A protein surface where a helix lies beside the edge of a β-sheet poses a mixed chemical problem. A binder must satisfy exposed backbone groups, cover nonpolar side chains and accommodate charged ones, all in competition with water. The target here, an 8-oxo-dGTP diphosphatase from Eubacteriales, presented such a surface to a minibinder of 70 residues.

Target sequence: MEIEFYDLGEIDDAKLEFAVINVTYQDKLVLVKHKDRDTWEIPGGHREEGESINTTAARELFEETGAKKFDIKPISEYSVAKGQSTTYGRLYVGVILEMGQLPGLEITEVKLFDKLPQNLTYPNIQPHLHNRVYKNDKFNMHKTITVVE

Starting binder sequence: SILALIAGEEIHFSVDYDDSMEIKKFIKKHGLTDEELGSIARRGENGKKLTKKEKKIYDEVMELVKRLEQ

Co-folded model of the target and the binder:
């Protein structure tokens, strides 16, 4: 499995299927737990038909966290290559300014963390998406990551 | 703004989600995609040509945005 990061606009927009939003509230990481899982995830989800990828990011952030007012910024595009399949997404950073009530049925819990927890749904992918946003410096800007399964 | 989010013109978005839902209703009412409304908004804001139908859509969405920003 290979994870690759790209500059904004480098990937054809039609290929962008996911938005991942590294968001904080009150200076803590916001992670979510889906109803059928025991693991934490970075907020995000799949693009809907007719939707821009930035609208996907805003919608998924509201649907998964209940955030009513927030600031988001695209950081990079990314790919996950596994076997002959490659998926593309856009990576965001953001800050929640106002929390509302959790609206969706898919998320059972929203929790604040001081640091990324160990029990992640996608432990081979999500730490790299997190680190690209929060621990990336200019020296590490053009990184391809190979993950041994 | 919400229109800037849809138009893809800003690199930083401040979002009030209740306002974004009103824009989503507008898009659905007119049978548009995000791309179609974004194109109309960009062209209208930059003084580019709009068809008669697009001009009506532009005027209506600008009025909606004005109401939401009160």
């Amino acid at each position: 499995m290979e994870i690759e990061f790209y500059d904004l606009g480098e990937i054809d927009d039609a290929k962008l299927e996911f938005a991942v939003i590294n968001v904080t509230y009150q200076d803590k990481l916001v992670l979510v737990k889906h109803k059928d899982r025991d693991t934490w995830e970075i907020p995000g989800g799949h693009r809907e038909e007719g939707e821009s990828i930035n609208t996907t990011a805003a919608r998924e952030l509201f649907e998964e966290t209940g955030a009513k007012k927030f600031d988001i910024k695209p950081i990079s595009e990314y790919s996950v290559a596994k076997g002959q399949s490659t998926t593309y997404g856009r990576l965001y950073v953001g800050v929640i300014l106002e929390m509302g009530q959790l609206p969706g049925l898919e998320i059972t819990e929203v929790k604040l963390f001081d640091k990324l927890p160990q029990n992640l749904t996608y432990p081979n992918i999500q730490p790299h998406l997190h680190n690209r946003v929060y621990k990336n410096d200019k020296f590490n800007m053009h990184k391809t990551i190979t993950v041994v399964e | 703004s919400i229109l800037a989010l849809i138009a893809g013109e800003e690199i930083h978005f401040s979002v009030d989600y209740d306002d974004s839902m009103e824009i989503k209703k507008f898009i659905k009412k007119h049978g548009l995609t995000d791309e179609e409304l974004g194109s109309i908004a960009r062209r209208g804001e930059n003084g580019k040509k709009l068809t008669k139908k697009e001009k009506k859509i532009y005027d209506e969405v600008m009025e909606l945005v004005k109401r939401l920003e009160q």

Every structure and every statement about binding below came from computation, with no experimental measurement behind it.

In the starting model, the binder's strand paired with a target strand through backbone hydrogen bonds to K68, F70 and I72. The binder's first helix met target N54, and its third helix reached target G50, E51, S52 and T55. Each trial made a substitution in the baseline, the best design up to that point, and was compared with it.

## Trial 1: S14K

S14, on the binder's strand, formed a hydrogen bond with target D71. Replacing it with lysine left predicted affinity about the same, and serine stayed. The variant could not be placed reliably on the target, so its contacts offered no explanation.

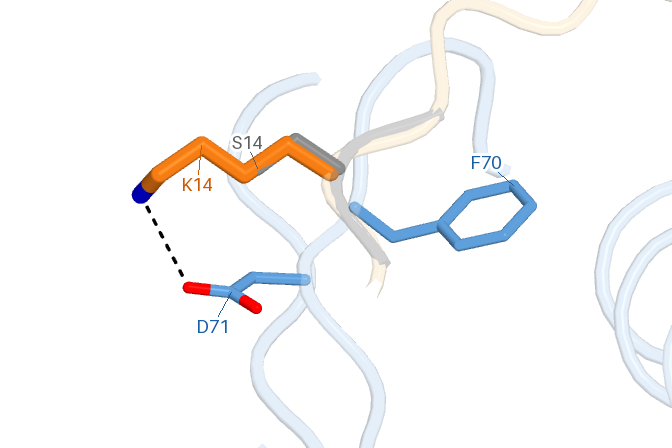
S14K beside target F70 and D71, with the old side chain in gray, the new one in orange and target residues in blue. These views use one predicted model apiece and draw its polar contacts as dashes; a bond that most other predictions lack is treated as absent in the text.

## Trial 2: F13L

Leucine replaced the binder's strand residue F13, which lay against target N54, I72 and P74 and shared a backbone hydrogen bond with I72. The modelled interaction was essentially unchanged, and the baseline stood. The variant's position was too uncertain to show how leucine might substitute for the ring.

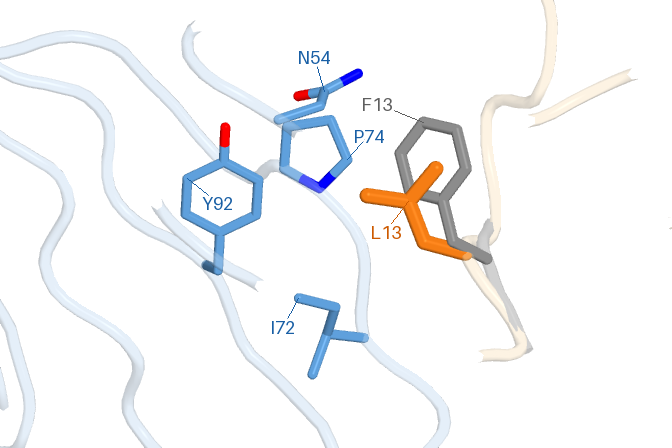
F13L with target N54, I72, P74 and Y92.

## Trial 3: I11D

I11, in a binder loop, only grazed target P74. With aspartate in its place, predicted affinity rose, and I11D was carried forward. D11 made only marginal contact with target K73 and P74. A carboxylate may have suited this peripheral position better than a hydrocarbon, perhaps helped by attraction to K73.

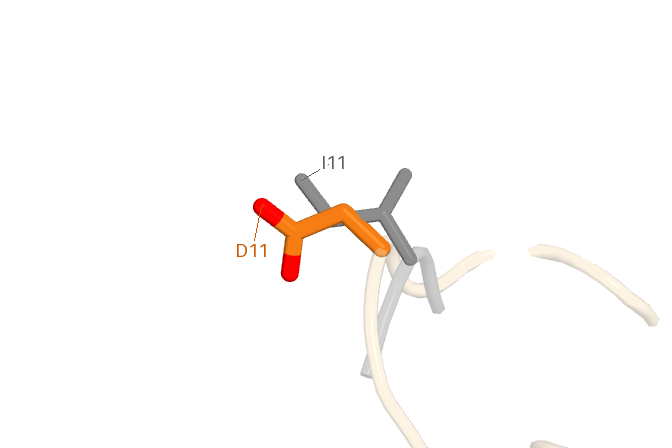
I11D, with no target residue near enough to be drawn.

## Trial 4: F13Y

Binder F13, in contact with target N54, I72 and P74, was changed to tyrosine. This variant was predicted to bind more tightly and became the baseline. Y13 kept the backbone bond to I72 and the contact with P74, but no longer nestled against N54 or I72. Its hydroxyl may have suited the partly polar surroundings, although the contacts did not clearly explain the gain.

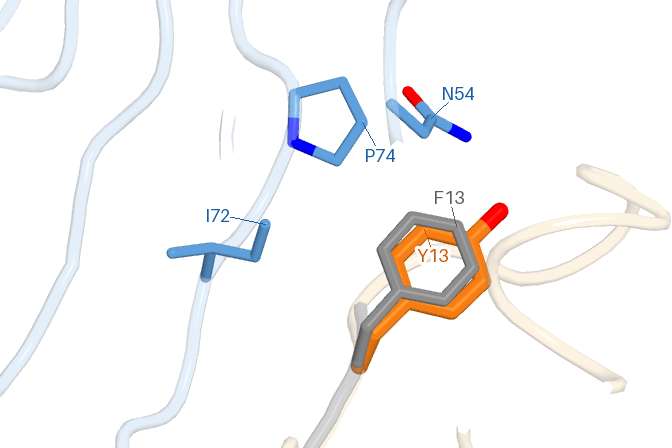
F13Y with target N54, I72 and P74.

## Trial 5: S20F

Phenylalanine replaced S20, a residue of the binder's second helix with no consistent target contact. The modelled interaction got stronger, and the substitution was kept. The new ring rested on T55, A58 and R59 of the target helix, while binder Y17 gained contact with target F70. The larger side chain probably bridged a gap and buried nonpolar surface that serine could not reach.

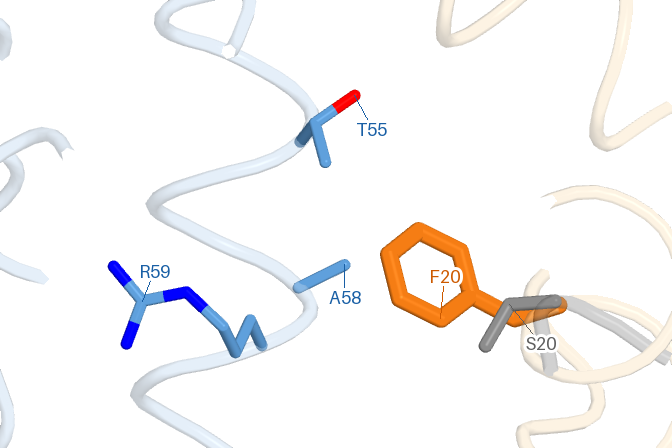
S20F with target T55, A58 and R59.

## Trial 6: D11M

The binder's loop residue D11, at the fringe of target K73 and P74, became methionine. Predicted affinity fell, so aspartate remained. M11 only brushed target L8, K73 and P74, although binder Y13 gained a hydrogen bond to target N54 and contact with I72. Since both isoleucine and methionine ranked below aspartate, this position seemed to favor polarity or negative charge.

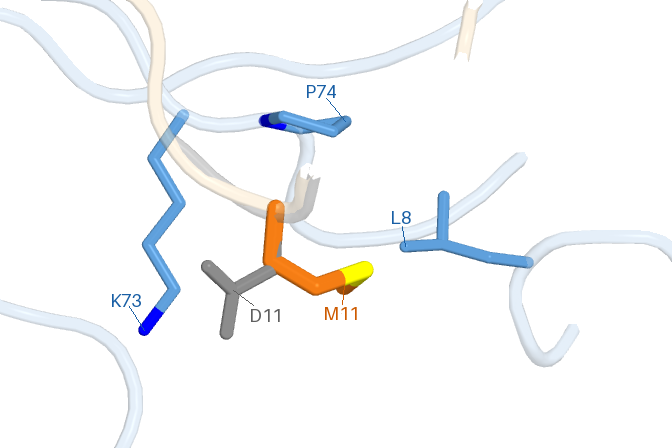
D11M with target L8, K73 and P74.

## Trial 7: Y13M

Methionine was substituted for binder Y13, which leaned on target P74 and paired with the backbone of I72. The variant was expected to be a weaker binder and was set aside. M13 preserved the backbone bond and contacted target N54, I72 and Y92, but left P74. Elsewhere, binder I6 gained a backbone hydrogen bond to target S52. These additions apparently did not compensate for losing the tyrosine side chain.

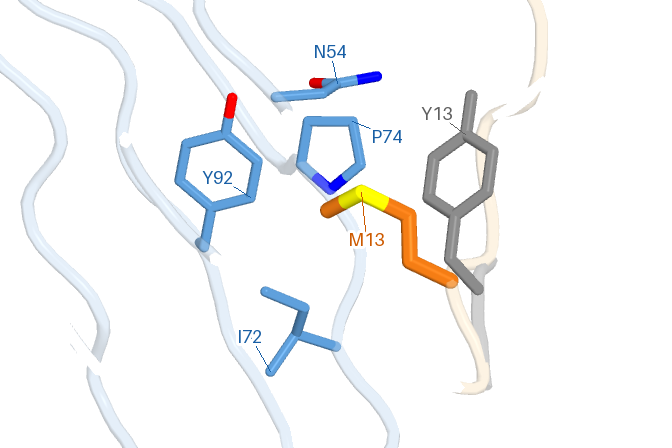
Y13M with target N54, I72, P74 and Y92.

## Trial 8: I6L

I6, in the binder's first helix, made glancing contact with target S52 and T55. Exchanging it for leucine had little effect on predicted affinity, and isoleucine was retained. L6 skimmed the same residues, which suggested that rearranging a side chain of equal size covered no useful new surface.

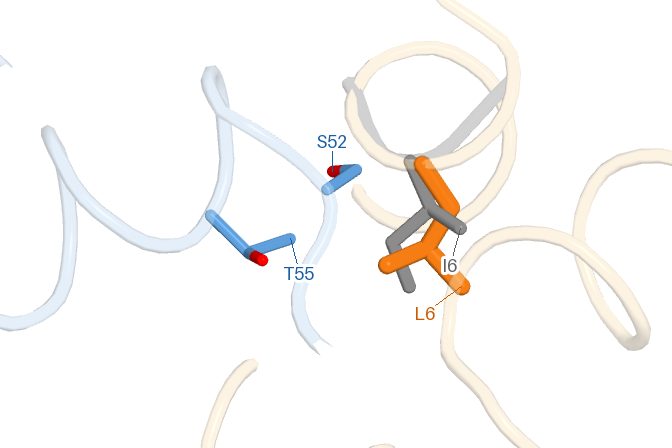
I6L with target S52 and T55.

## Trial 9: L5A

Alanine replaced L5, which sat in the binder's first helix against target N54 and made a backbone hydrogen bond to it. The design was predicted to bind far more weakly, and leucine stayed. A5 scarcely reached target S52 and N54. Binder Y13 traded target P74 for N54, binder Y17 lost target F70, and binder I6 gained a backbone bond to S52. Leucine's bulk may therefore have helped seat the wider interface.

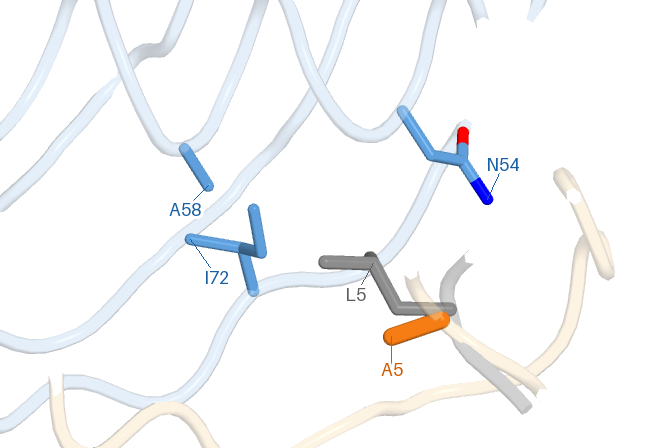
L5A with target N54, A58 and I72.

## Trial 10: S14K

Binder S14, still hydrogen-bonded to target D71, was again changed to lysine, now in the updated baseline. Predicted affinity held roughly steady, and the substitution was not adopted. This time the model showed K14 in a salt bridge with D71. Surface ion pairs pay a price in lost hydration and side-chain freedom, which may have cancelled any advantage over serine.

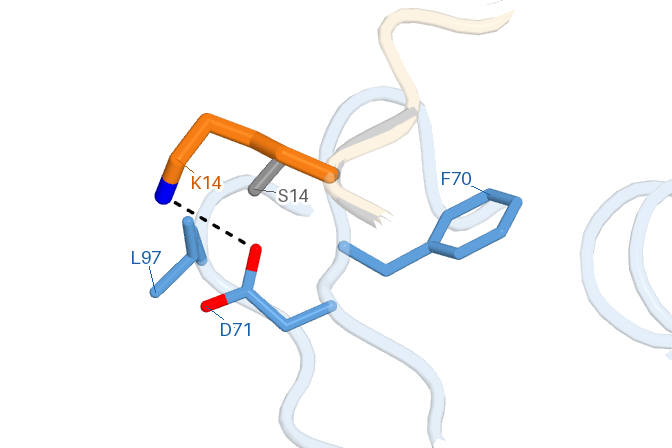
S14K with target F70, D71 and L97.

## Trial 11: D18N

D18, in the binder's second helix, formed a salt bridge with target K68 and was replaced by its neutral counterpart, asparagine. The modelled interaction was about as strong as before, so the baseline stood. N18 had no lasting target contact, and binder Y17 lost contact with target R59. Neither lost interaction appeared to contribute much.

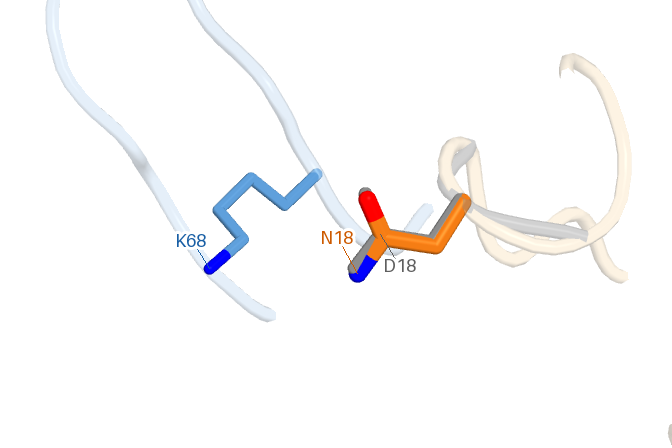
D18N with target K68.

## Trial 12: Y17V

Valine replaced the binder's strand residue Y17, which touched target R59, F62, K68 and F70 and paired with the backbone of K68. Predicted affinity rose, and Y17V joined the baseline. V17 kept all these interactions except that with R59, and binder M21 now met target F62. Valine's β-branched shape favors strands, and its smaller size may have let the binder's second helix settle closer.

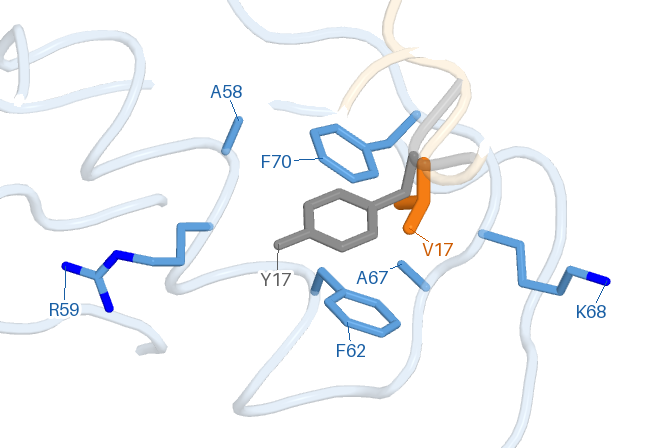
Y17V with target A58, R59, F62, A67, K68 and F70.

## Trial 13: Y13E

Binder Y13, still resting on target P74 and bonded to the I72 backbone, became glutamate. The modelled interaction got weaker, and tyrosine was retained. E13 kept only the backbone bond, while binder I6 gained one to target S52. As with methionine, contact with P74 disappeared, and a charged group was probably a poor replacement beside that nonpolar ring.

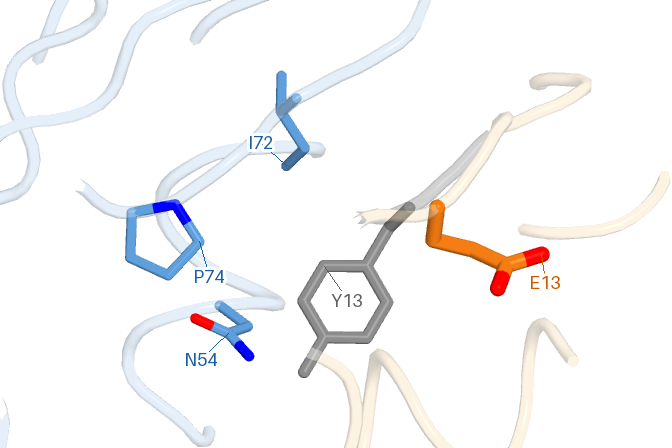
Y13E with target N54, I72 and P74.

## Trial 14: I6F

Phenylalanine was placed at binder I6, which lightly touched target S52 and T55. The result was expected to be a stronger binder and became the baseline. Both F6 and binder L5 now pressed against T55. In the binder's third helix, E35 gained contact with target E51, while D34 lost its interactions with S52 and lay near the like charge of E51. Better coverage of T55 plausibly outweighed those costs.

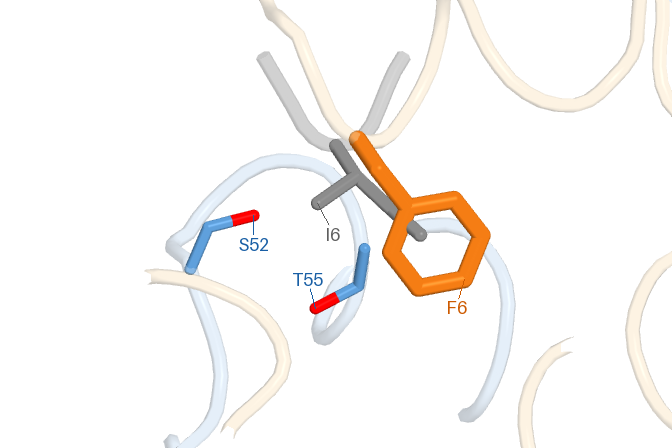
I6F with target S52 and T55.

## Trial 15: M21K

M21, in the binder's second helix, lay against target F62. Lysine at this position made no appreciable difference to predicted affinity, and methionine stayed. K21 also contacted F62, and binder D34 gained packing against target G50. The hydrocarbon portion of lysine probably served much as methionine had.

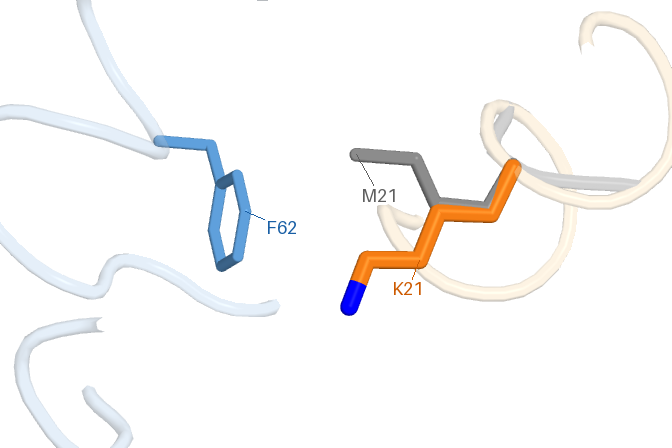
M21K with target F62.

## Trial 16: F6R

Arginine replaced binder F6, whose ring covered target T55. Predicted affinity fell sharply, so phenylalanine was kept. R6 made only faint contact with target S52 and T55, and binder L5 lost T55 as well. Binder H12 gained contact with target D71, and binder D34 recovered its bond to S52 and escaped the charge of target E51. The large loss despite these gains suggested that nonpolar coverage of T55 mattered, and that a flexible, charged side chain fitted poorly here.

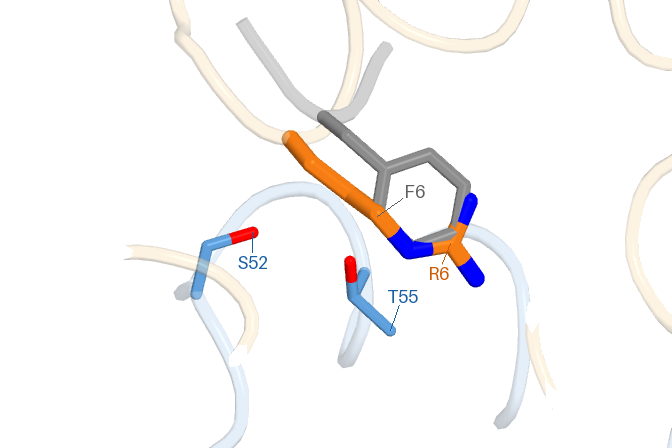
F6R with target S52 and T55.

## Trial 17: D18M

Binder D18, the salt-bridge partner of target K68, was changed to methionine. The variant was predicted to bind about as tightly as the baseline and was not carried forward. M18 found no stable partner on the target. Together with D18N, this implied that the salt bridge was dispensable.

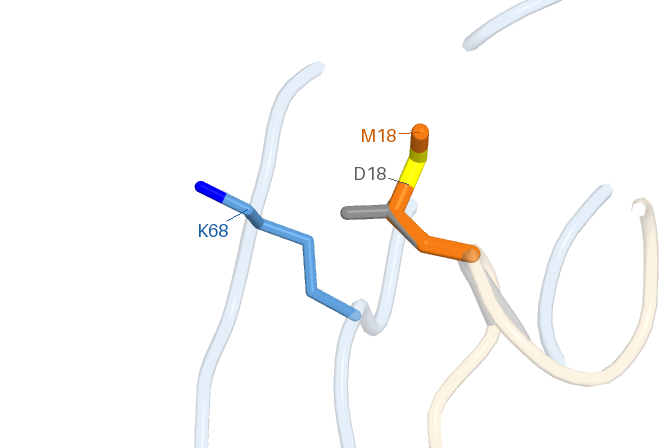
D18M with target K68.

## Trial 18: L5S

Serine replaced binder L5, which by now contacted target N54 and T55. The modelled interaction became much weaker, and leucine remained. S5 merely grazed target S52 and N54. Binder E35 lost a salt bridge with target R47, along with an unfavorable approach to target D13. Binder F6 gained a backbone bond to S52, and binder Y13 settled against target N54 and I72. Since alanine and serine both caused large losses, missing nonpolar bulk was the likely common cause.

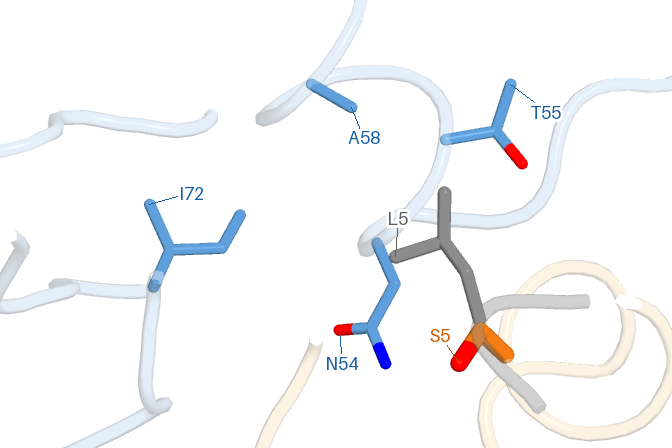
L5S with target N54, T55, A58 and I72.

## The resulting design

The best design of the series combined I6F/I11D/F13Y/Y17V/S20F. It was predicted to bind far more tightly than the starting design, and its interface was modelled with confidence.

Final binder sequence: SILALFAGEEDHYSVDVDDFMEIKKFIKKHGLTDEELGSIARRGENGKKLTKKEKKIYDEVMELVKRLEQ

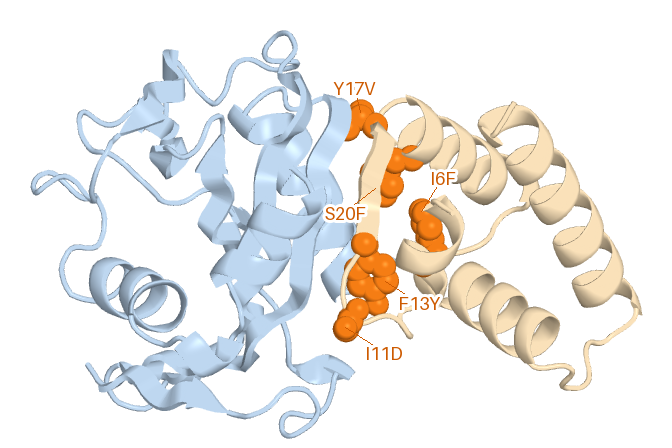
The whole final complex, with the target in pale blue, the binder in pale orange and the side chains that differ from the start as orange spheres.

## What the target asked of a binder

The predictions favored a binder that paired its strand residues 13, 15 and 17 with the backbone of target I72, F70 and K68, and covered the neighboring target helix with large nonpolar side chains. Leucine at binder position 5 covered target N54 and T55, phenylalanine at 6 covered T55, and phenylalanine at 20 spanned T55, A58 and R59. On the binder's strand, position 13 did best with tyrosine, which in the final model lay on target P74 and hydrogen-bonded to N54. Position 17 favored compact valine over tyrosine beside target F62 and F70, and loop position 11 favored aspartate.

The choices to avoid, according to the predictions, were small residues at binder position 5, arginine at 6, nonpolar residues at 11, and methionine or glutamate at 13. Adding a salt bridge at 14 or removing one at 18 made little difference, and position 21 accepted either methionine or lysine. Predicted affinity at this site appeared to depend more on well-fitted nonpolar and aromatic side chains than on the surface ion pairs that were tested.